The target is a DUF2802 domain-containing protein from Mycobacteriaceae: MDRKTRTDNADAERELANMADGVILTRALAGVAEVQVWKLETLSAAGDDIDDHERVEASAELTMSLCTYSKQVKQMVDSGQSLADIAHLTGLEVDELRLAVSYAP

The starting binder is a nanobody, numbered sequentially along its chain: QLQLVESGGGLVQPGGSLRLSCEASGFTIGTKRMYWYRQAPGKQRELVAMISKFGFTPYADSVKGRFTISRDNAKNTVYLQMNSLRPEDTAIYYCVTDDVTVPGGPKYWGKGTPVTVSS

This is the structural model for those sequences.
């Protein structure tokens, strides 16, 4: 294995790790947004006076967060990673990753 | 045109299990958040479970560990598996979705399926 091939492999491994870190981070941010939507819908169901704009804003934030996460997963797929590879690298479930790819623009 | 039809409710003894189904028409379930609500006679309705477009599934504390929401996109159907049922779970269960693109827009409700847990 020559010097250029070793350097190219190290660069590819670093880029893959960066993409996996991006998936993990954006997934965590979507989780935070999900909790907010759940809390507001729970309070609304209980009869609390929740501003409709607050509910719509939280839902919009969740939608945007999921879109960002989906784009990150799609980027890994487009780089040649299987869903099983991505699941291994991120600790996420294959079924969730499949859904993420289906929503990516 | 958008419709939600629940089924699978009935009478069950405490500790028993039921699986509720919600078949959707007029939209694809994978494109929207789906909810299960319940309302017992004389009580406020309660949000029981949600499945987000992405598959996040939060639950009310009262049912966590006993109820599981899931979906089958091929059948355009959402499920609520209810295990270890208690008399407190007696209610009409509703499948619900919303249109978050319209500020203050309505939720769309199914007709409901009754569940009675009694000895």
């Amino acid at each position: 294995m020559d010097r250029k091939t070793r350097t190219d492999n190290a660069d590819a491994e670093r880029e893959l790790a960066n993409m996996a870190d991006g998936v993990i981070l954006t997934r965590a941010l979507a989780g935070v947004a999900e909790v907010q939507v759940w809390k507001l819908e729970t309070l609304s169901a209980a009869g609390d006076d929740i501003d409709d704009h607050e509910r719509v804003e939280a839902s919009a934030e969740l939608t945007m967060s999921l879109c960002t996460y989906s784009k990150q997963v799609k980027q890994m797929v487009d780089s040649g990673q299987s869903l099983a590879d991505i699941a291994h690298l991120t600790g996420l479930e294959v079924d969730e990753l499949r859904l993420a790819v289906s929503y990516a623009p | 045109q958008l419709q939600l039809v629940e089924s699978g409710g009935g009478l069950v003894q405490p500790g028993g299990s039921l699986r509720l189904s919600c078949e959707a028409s007029g939209f694809t379930i994978g494109t929207k958040r789906m909810y299960w609500y319940r309302q017992a006679p004389g009580k406020q309705r309660e949000l029981v479970a949600m499945i987000s477009k992405f598959g996040f599934t939060p639950y009310a504390d009262s049912v966590k560990g006993r109820f599981t929401i899931s979906r089958d996109n091929a059948k355009n159907t959402v499920y609520l598996q209810m295990n270890s049922l208690r008399p407190e779970d007696t209610a009409i269960y509703y499948c619900v979705t919303d249109d978050v693109t319209v500020p203050g827009g309505p939720k769309y409700w199914g007709k409901g399926t009754p569940v009675t847990v009694s000895s």

Every structure and binding effect described here is computed, not measured.

## Step 1: Gly104→Leu

Gly104, in the binder's CDR3 loop, only grazes the target's Val56. With leucine there, predicted binding rises, and the variant becomes the running best.

Leu104 rests against the target's Leu40, Glu41, Ile50 and Arg55, and its backbone hydrogen-bonds to Glu41. Other contacts shift too, but the likely gain is a nonpolar side chain filling space that glycine leaves empty.

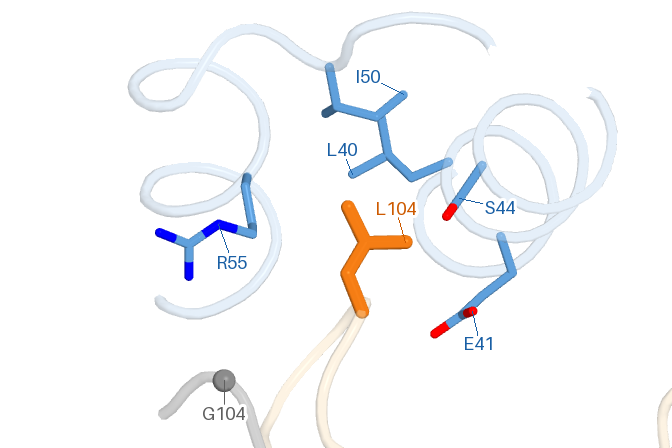
Gly104→Leu, with the old residue in gray, the new in orange, and target Leu40, Glu41, Ser44, Ile50 and Arg55 in blue. Here and below, any dashes link polar atoms that lie close in one sampled model; the text follows the consensus of the predictions, so the two can differ.

## Step 2: Tyr35→Phe and Pro58→Glu

Tyr35 in CDR1 hydrogen-bonds to the target's Glu41, while Pro58 in CDR2 lies against its Trp38. With both swaps, the binder is expected to hold about as before, so the running best stays.

Both new residues touch the same partners. The hydrogen bond goes, but a new salt bridge from the binder's Arg33 to Glu41 may compensate.

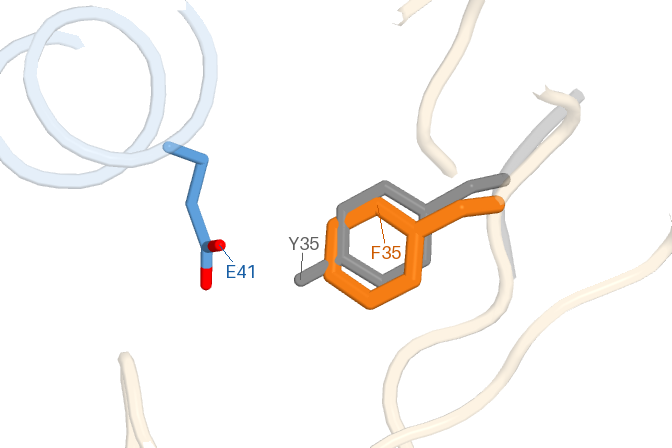
Tyr35→Phe beside target Glu41.

## Step 3: Arg33→His and Tyr35→Leu

In CDR1, Arg33 touches the target's Val37, and Tyr35 bonds to its Glu41. These swaps sharply reduce predicted affinity and are dropped.

No reliable bound arrangement emerges. The shorter side chains may fail to reach the target helix, though neither can be blamed alone.

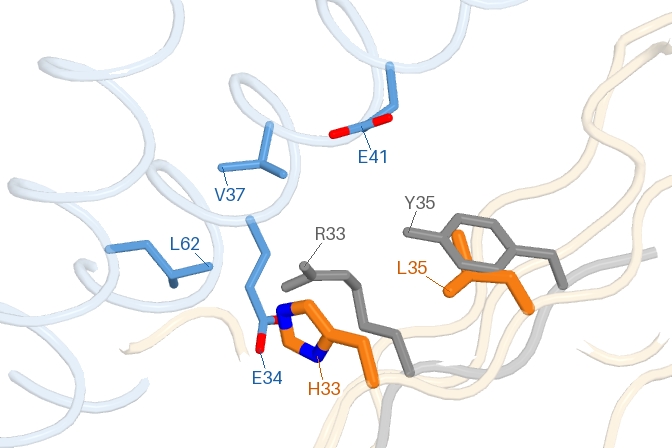
Arg33→His and Tyr35→Leu with target Glu34, Val37, Glu41 and Leu62.

## Step 4: Leu104→Tyr and Lys107→Gln

In CDR3, Leu104 sits among the target's Leu40, Glu41, Ile50 and Arg55, and Lys107 forms a salt bridge with Glu41. Modelled binding drops steeply with this pair, leaving the running best unchanged.

The binder cannot be placed with confidence. Crowding at 104 and the lost charge at 107 are both plausible causes.

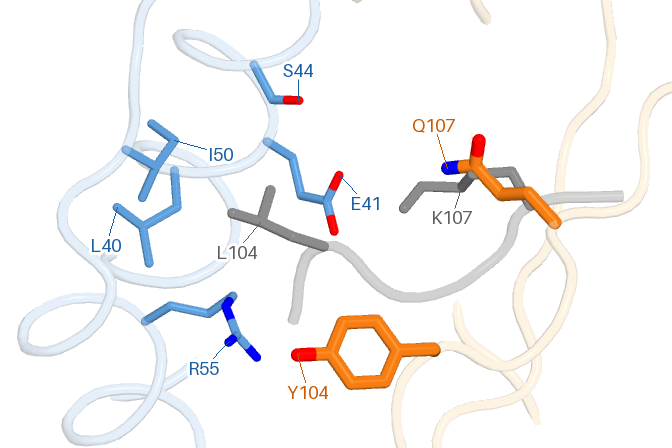
Leu104→Tyr and Lys107→Gln, overlaid on the earlier pose near target Leu40, Glu41, Ile50 and Arg55.

## Step 5: Thr101→Leu and Leu104→His

Thr101 in CDR3 has a backbone hydrogen bond to the target's Ser59, while Leu104 occupies the patch around its Leu40. Once both are swapped, the binder is predicted to hold far more loosely, and neither swap is kept.

There is no dependable pose to inspect. Polar histidine may suit the patch poorly, but Leu101 could also be responsible.

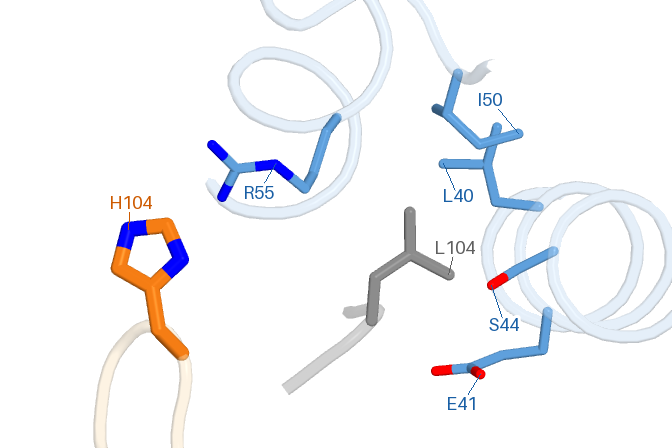
Leu104→His, overlaid on the earlier pose near target Leu40, Glu41, Ile50 and Arg55.

## Step 6: Phe54→Arg

Phe54 in CDR2 nestles against the target's Leu66, Tyr69 and Tyr103, with a backbone hydrogen bond to Arg27. Arginine reduces predicted affinity, so phenylalanine stays.

Arg54 gains a salt bridge to the target's Glu34 and a backbone hydrogen bond to Tyr103, but sits near the positive Arg27. The new bonds apparently cannot repay that repulsion and the lost ring packing.

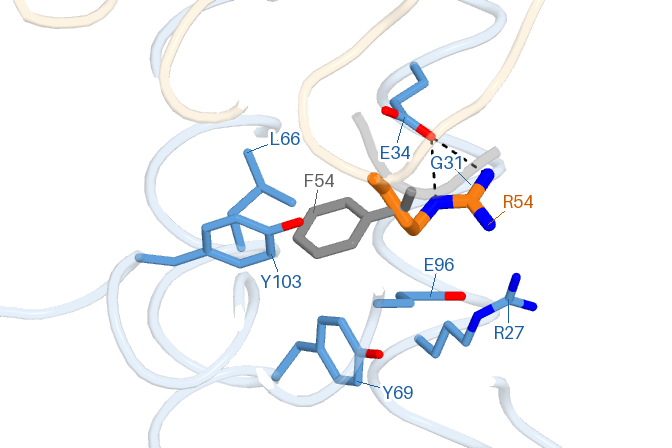
Phe54→Arg among target Arg27, Glu34, Leu66, Tyr69 and Tyr103.

## Step 7: Gly105→Arg

Gly105 in CDR3 just brushes the target's Glu41. With arginine in its place, computed binding falls, and the swap is set aside.

Arg105 finds no lasting partner, while the binder's Thr101 and Pro103 both lose contact with the target's Ser59. Glycine may permit a loop shape that arginine disturbs.

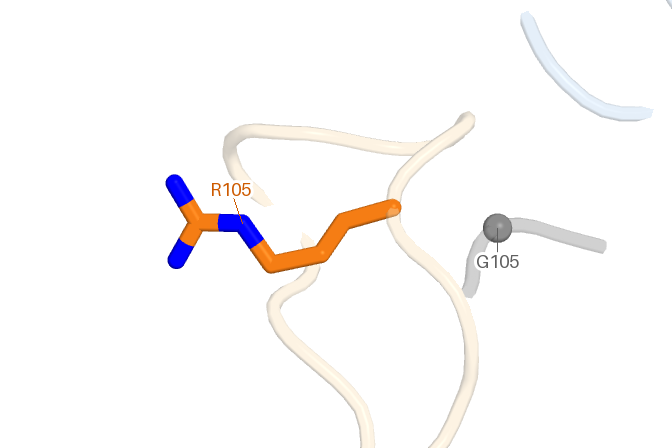
Gly105→Arg, with no target residue close enough to draw.

## Step 8: Val100→Thr

Val100 in CDR3 makes only glancing contact with the target's Leu66 and Leu62. With threonine, the binder is predicted to bind more tightly, making this the running best.

Thr100 has no steady target contact, so its own contacts do not explain the gain. The effect may be indirect: binder Tyr37, Leu47 and Phe54 pick up target Ala45, Thr42 and Leu99 respectively, although CDR3 loses contacts with target Ser59 and Ile50.

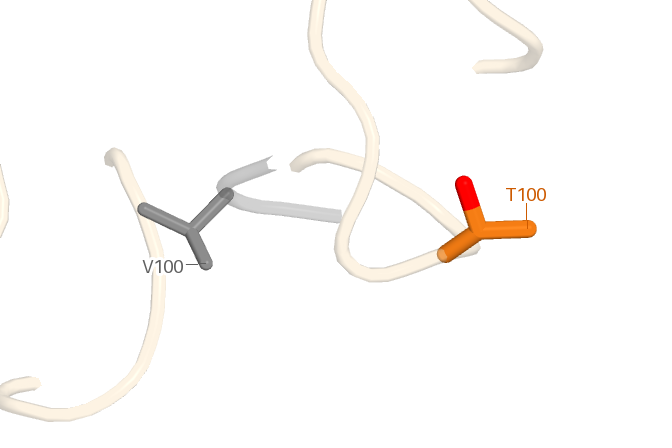
Val100→Thr, with no target residue near enough to show.

## Step 9: Gly30→Glu and Thr31→Tyr

In CDR1, Gly30 skims the target's Leu99, and Thr31 has no consistent partner. Together the swaps enhance predicted affinity, and both join the running best.

Both new side chains lean on Leu99, and the binder's Ser52 gains a hydrogen bond to the target's Glu34. Covering the leucine probably helps, though the credit cannot be divided between the swaps.

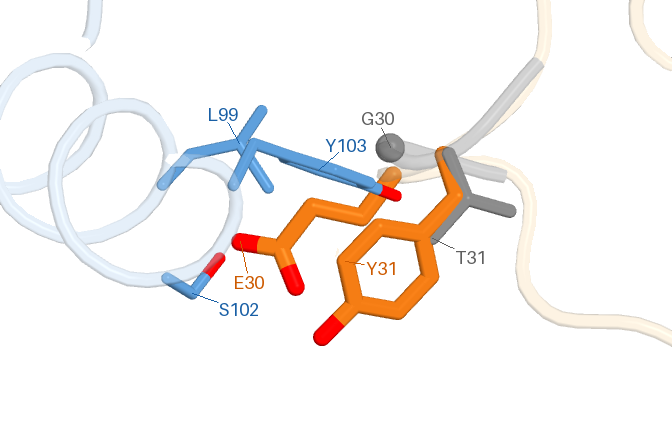
Gly30→Glu and Thr31→Tyr beside target Leu99, Ser102 and Tyr103.

## Step 10: Phe54→Gln and Leu104→Phe

The binder's Phe54 now contacts target Leu66, Tyr69, Glu96, Leu99, Ala100 and Tyr103, while its Leu104 meets target Val37, Leu40, Glu41 and Arg55. Modelled binding drops with this pair, and the running best stands.

Phe104 keeps leucine's partners and adds the target's Ala58. Gln54 gives up most of its cluster, touching target Glu34 and Tyr103. That suggests the cost lies at 54, but neither swap is tested alone.

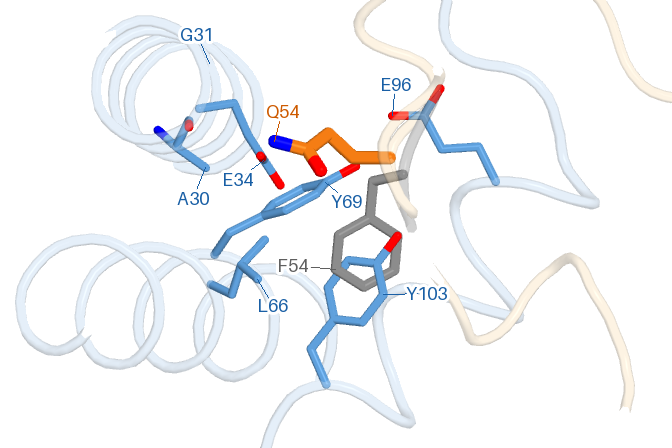
Phe54→Gln among target Glu34, Leu66, Tyr69, Glu96 and Tyr103.

## Step 11: Arg33→Trp and Pro103→Leu

The binder's Arg33 now forms a salt bridge with target Glu34, and Pro103 in CDR3 touches target Val37. With both replaced, the binder is expected to hold much more loosely, so both originals stay.

Both new residues reach the target's Leu62, and Trp33 also meets Leu66. These greasy contacts seem a poor trade for the salt bridge, proline's rigidity, or both.

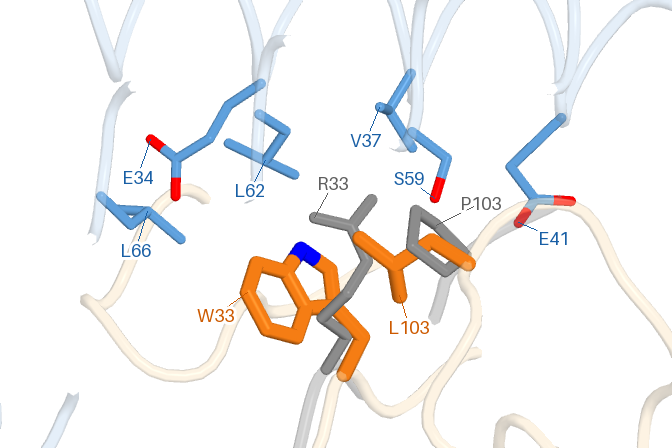
Arg33→Trp and Pro103→Leu with target Glu34, Val37, Leu62 and Leu66.

## Step 12: Leu104→Gly

The binder's Leu104 lies against target Val37, Leu40, Glu41 and Arg55. Returning to glycine reduces computed affinity, and leucine is retained.

The backbone hydrogen bond to Glu41 survives, but the side-chain packing disappears. New contacts from the binder's Thr101 and Val102 apparently cannot replace it, which agrees with step 1.

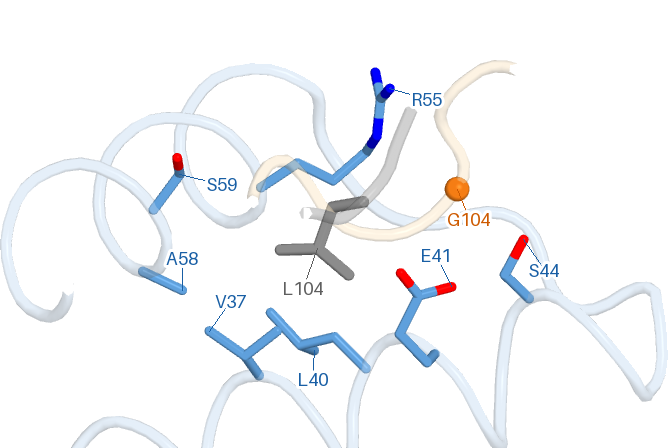
Leu104→Gly beside target Val37, Leu40, Glu41 and Arg55.

## Step 13: Tyr31→Phe and Tyr35→His

In CDR1, Tyr31 covers the target's Leu99, and Tyr35 hydrogen-bonds to its Glu41. Predicted binding holds roughly steady with these swaps, and the running best is unchanged.

Phe31 still touches Leu99, and His35 still bonds to Glu41. Despite some reshuffling elsewhere, each ring seems able to do its predecessor's job.

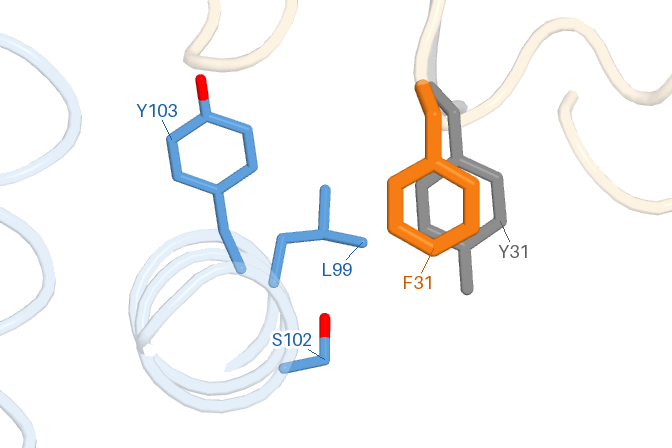
Tyr31→Phe, one of the paired swaps, near target Leu99, Ser102 and Tyr103.

## Step 14: Tyr31→Phe

This time the binder's Tyr31, resting on target Leu99, changes alone. The variant is modelled to bind about as before, so tyrosine stays.

Here Phe31 touches the target's Ser102 instead. Neither the hydroxyl nor the ring's exact resting place appears to matter much.

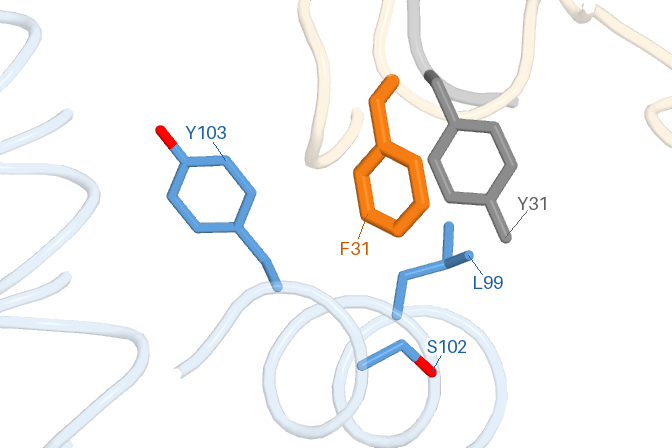
Tyr31→Phe near target Leu99, Ser102 and Tyr103.

## Step 15: Phe54→Tyr and Phe56→Ala

In CDR2, Phe54 fills the cluster around the target's Leu66 and Tyr69, while Phe56 lies against its Glu34. The swaps greatly reduce predicted affinity and are discarded.

Tyr54 keeps target Leu66, Tyr69 and Glu96 but loses Leu99, Ala100 and Tyr103, and Ala56 makes no lasting contact. The added hydroxyl, the missing ring, or both could be the cause.

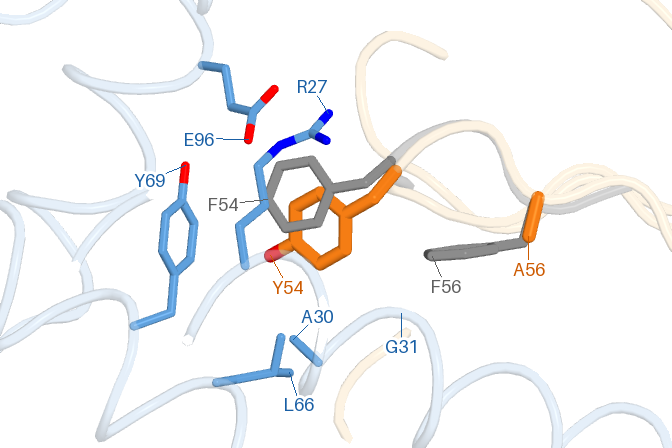
Phe54→Tyr and Phe56→Ala with target Arg27, Leu66, Tyr69 and Glu96.

## Step 16: Leu104→Glu

The target patch around the binder's Leu104 mixes nonpolar Val37 and Leu40 with charged Glu41 and Arg55. With glutamate, modelled binding plunges, and the running best keeps leucine.

Glu104 touches only the target's Val56, and the binder's Arg33 and Tyr35 lose their bonds to target Glu34 and Glu41. A negative charge is probably costly to bury so near Glu41.

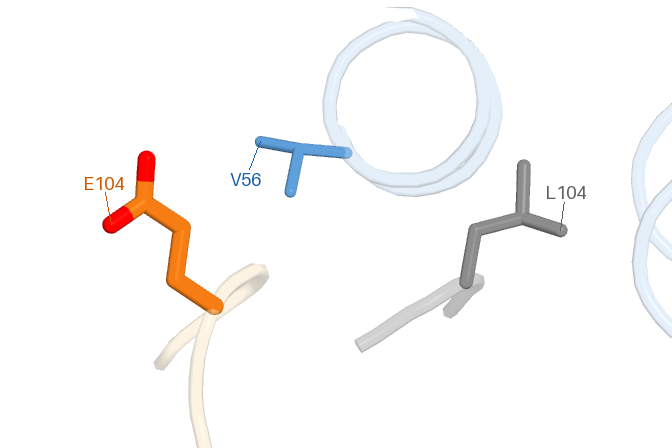
Leu104→Glu beside target Val56.

## Step 17: Leu104→Tyr

The binder's Leu104, seated between target Val37, Leu40, Glu41 and Arg55, now becomes tyrosine with no accompanying swap. The binder is predicted to hold far more loosely, and the swap is dropped.

No trustworthy pose emerges, so contacts cannot explain the loss. Since phenylalanine fits here in step 10, the hydroxyl's extra length or polarity is a likelier problem than the ring.

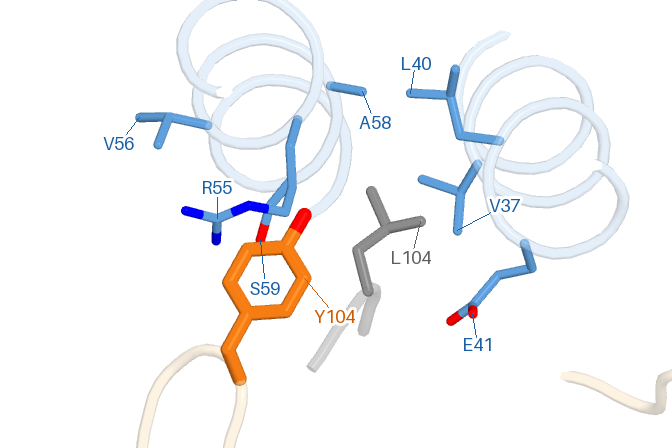
Leu104→Tyr, overlaid on the earlier pose near target Val37, Leu40, Glu41 and Arg55.

## What this target wants

The best design overall comes from step 9 and carries Gly30→Glu, Thr31→Tyr, Val100→Thr and Gly104→Leu. Its predicted binding is far better than the starting design's, and its interface is modelled with confidence.

Its sequence is: QLQLVESGGGLVQPGGSLRLSCEASGFTIEYKRMYWYRQAPGKQRELVAMISKFGFTPYADSVKGRFTISRDNAKNTVYLQMNSLRPEDTAIYYCVTDDTTVPLGPKYWGKGTPVTVSS

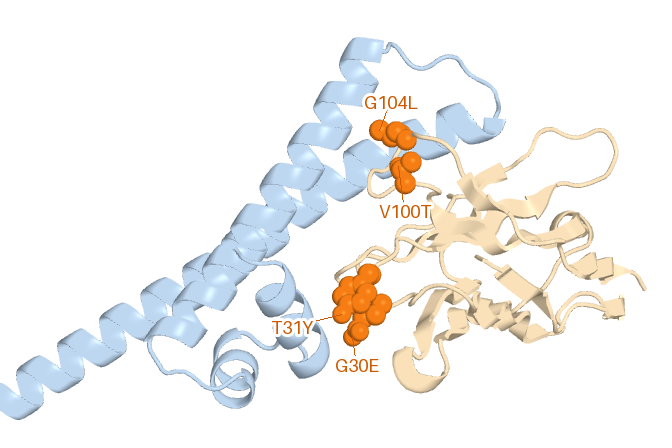
The final complex, with the target in pale blue, the binder in pale orange and the side chains that differ from the start as orange spheres.

The predictions favor two nonpolar anchors on the binder: phenylalanine at 54, against the target's Leu66, Tyr69, Leu99 and Tyr103, and leucine at 104, against its Val37, Leu40, Glu41 and Arg55. They also favor Glu30 paired with an aromatic ring at 31 near the target's Leu99, and threonine over valine at binder position 100.

The target's acidic residues have polar partners in the best model: binder Arg33 and Ser52 for Glu34, and binder Tyr35 and Lys107 for Glu41. Position 35 also tolerates phenylalanine or histidine in the pairs tried. The binder's Leu47, Met50 and Pro58 cover the target's Trp38, though their individual importance is untested.

The predictions argue against arginine at binder position 54 or 105, and against glycine, glutamate or tyrosine at 104. Replacing Arg33, Phe56, Pro103 or Lys107 looks risky too, but that evidence comes only from paired swaps.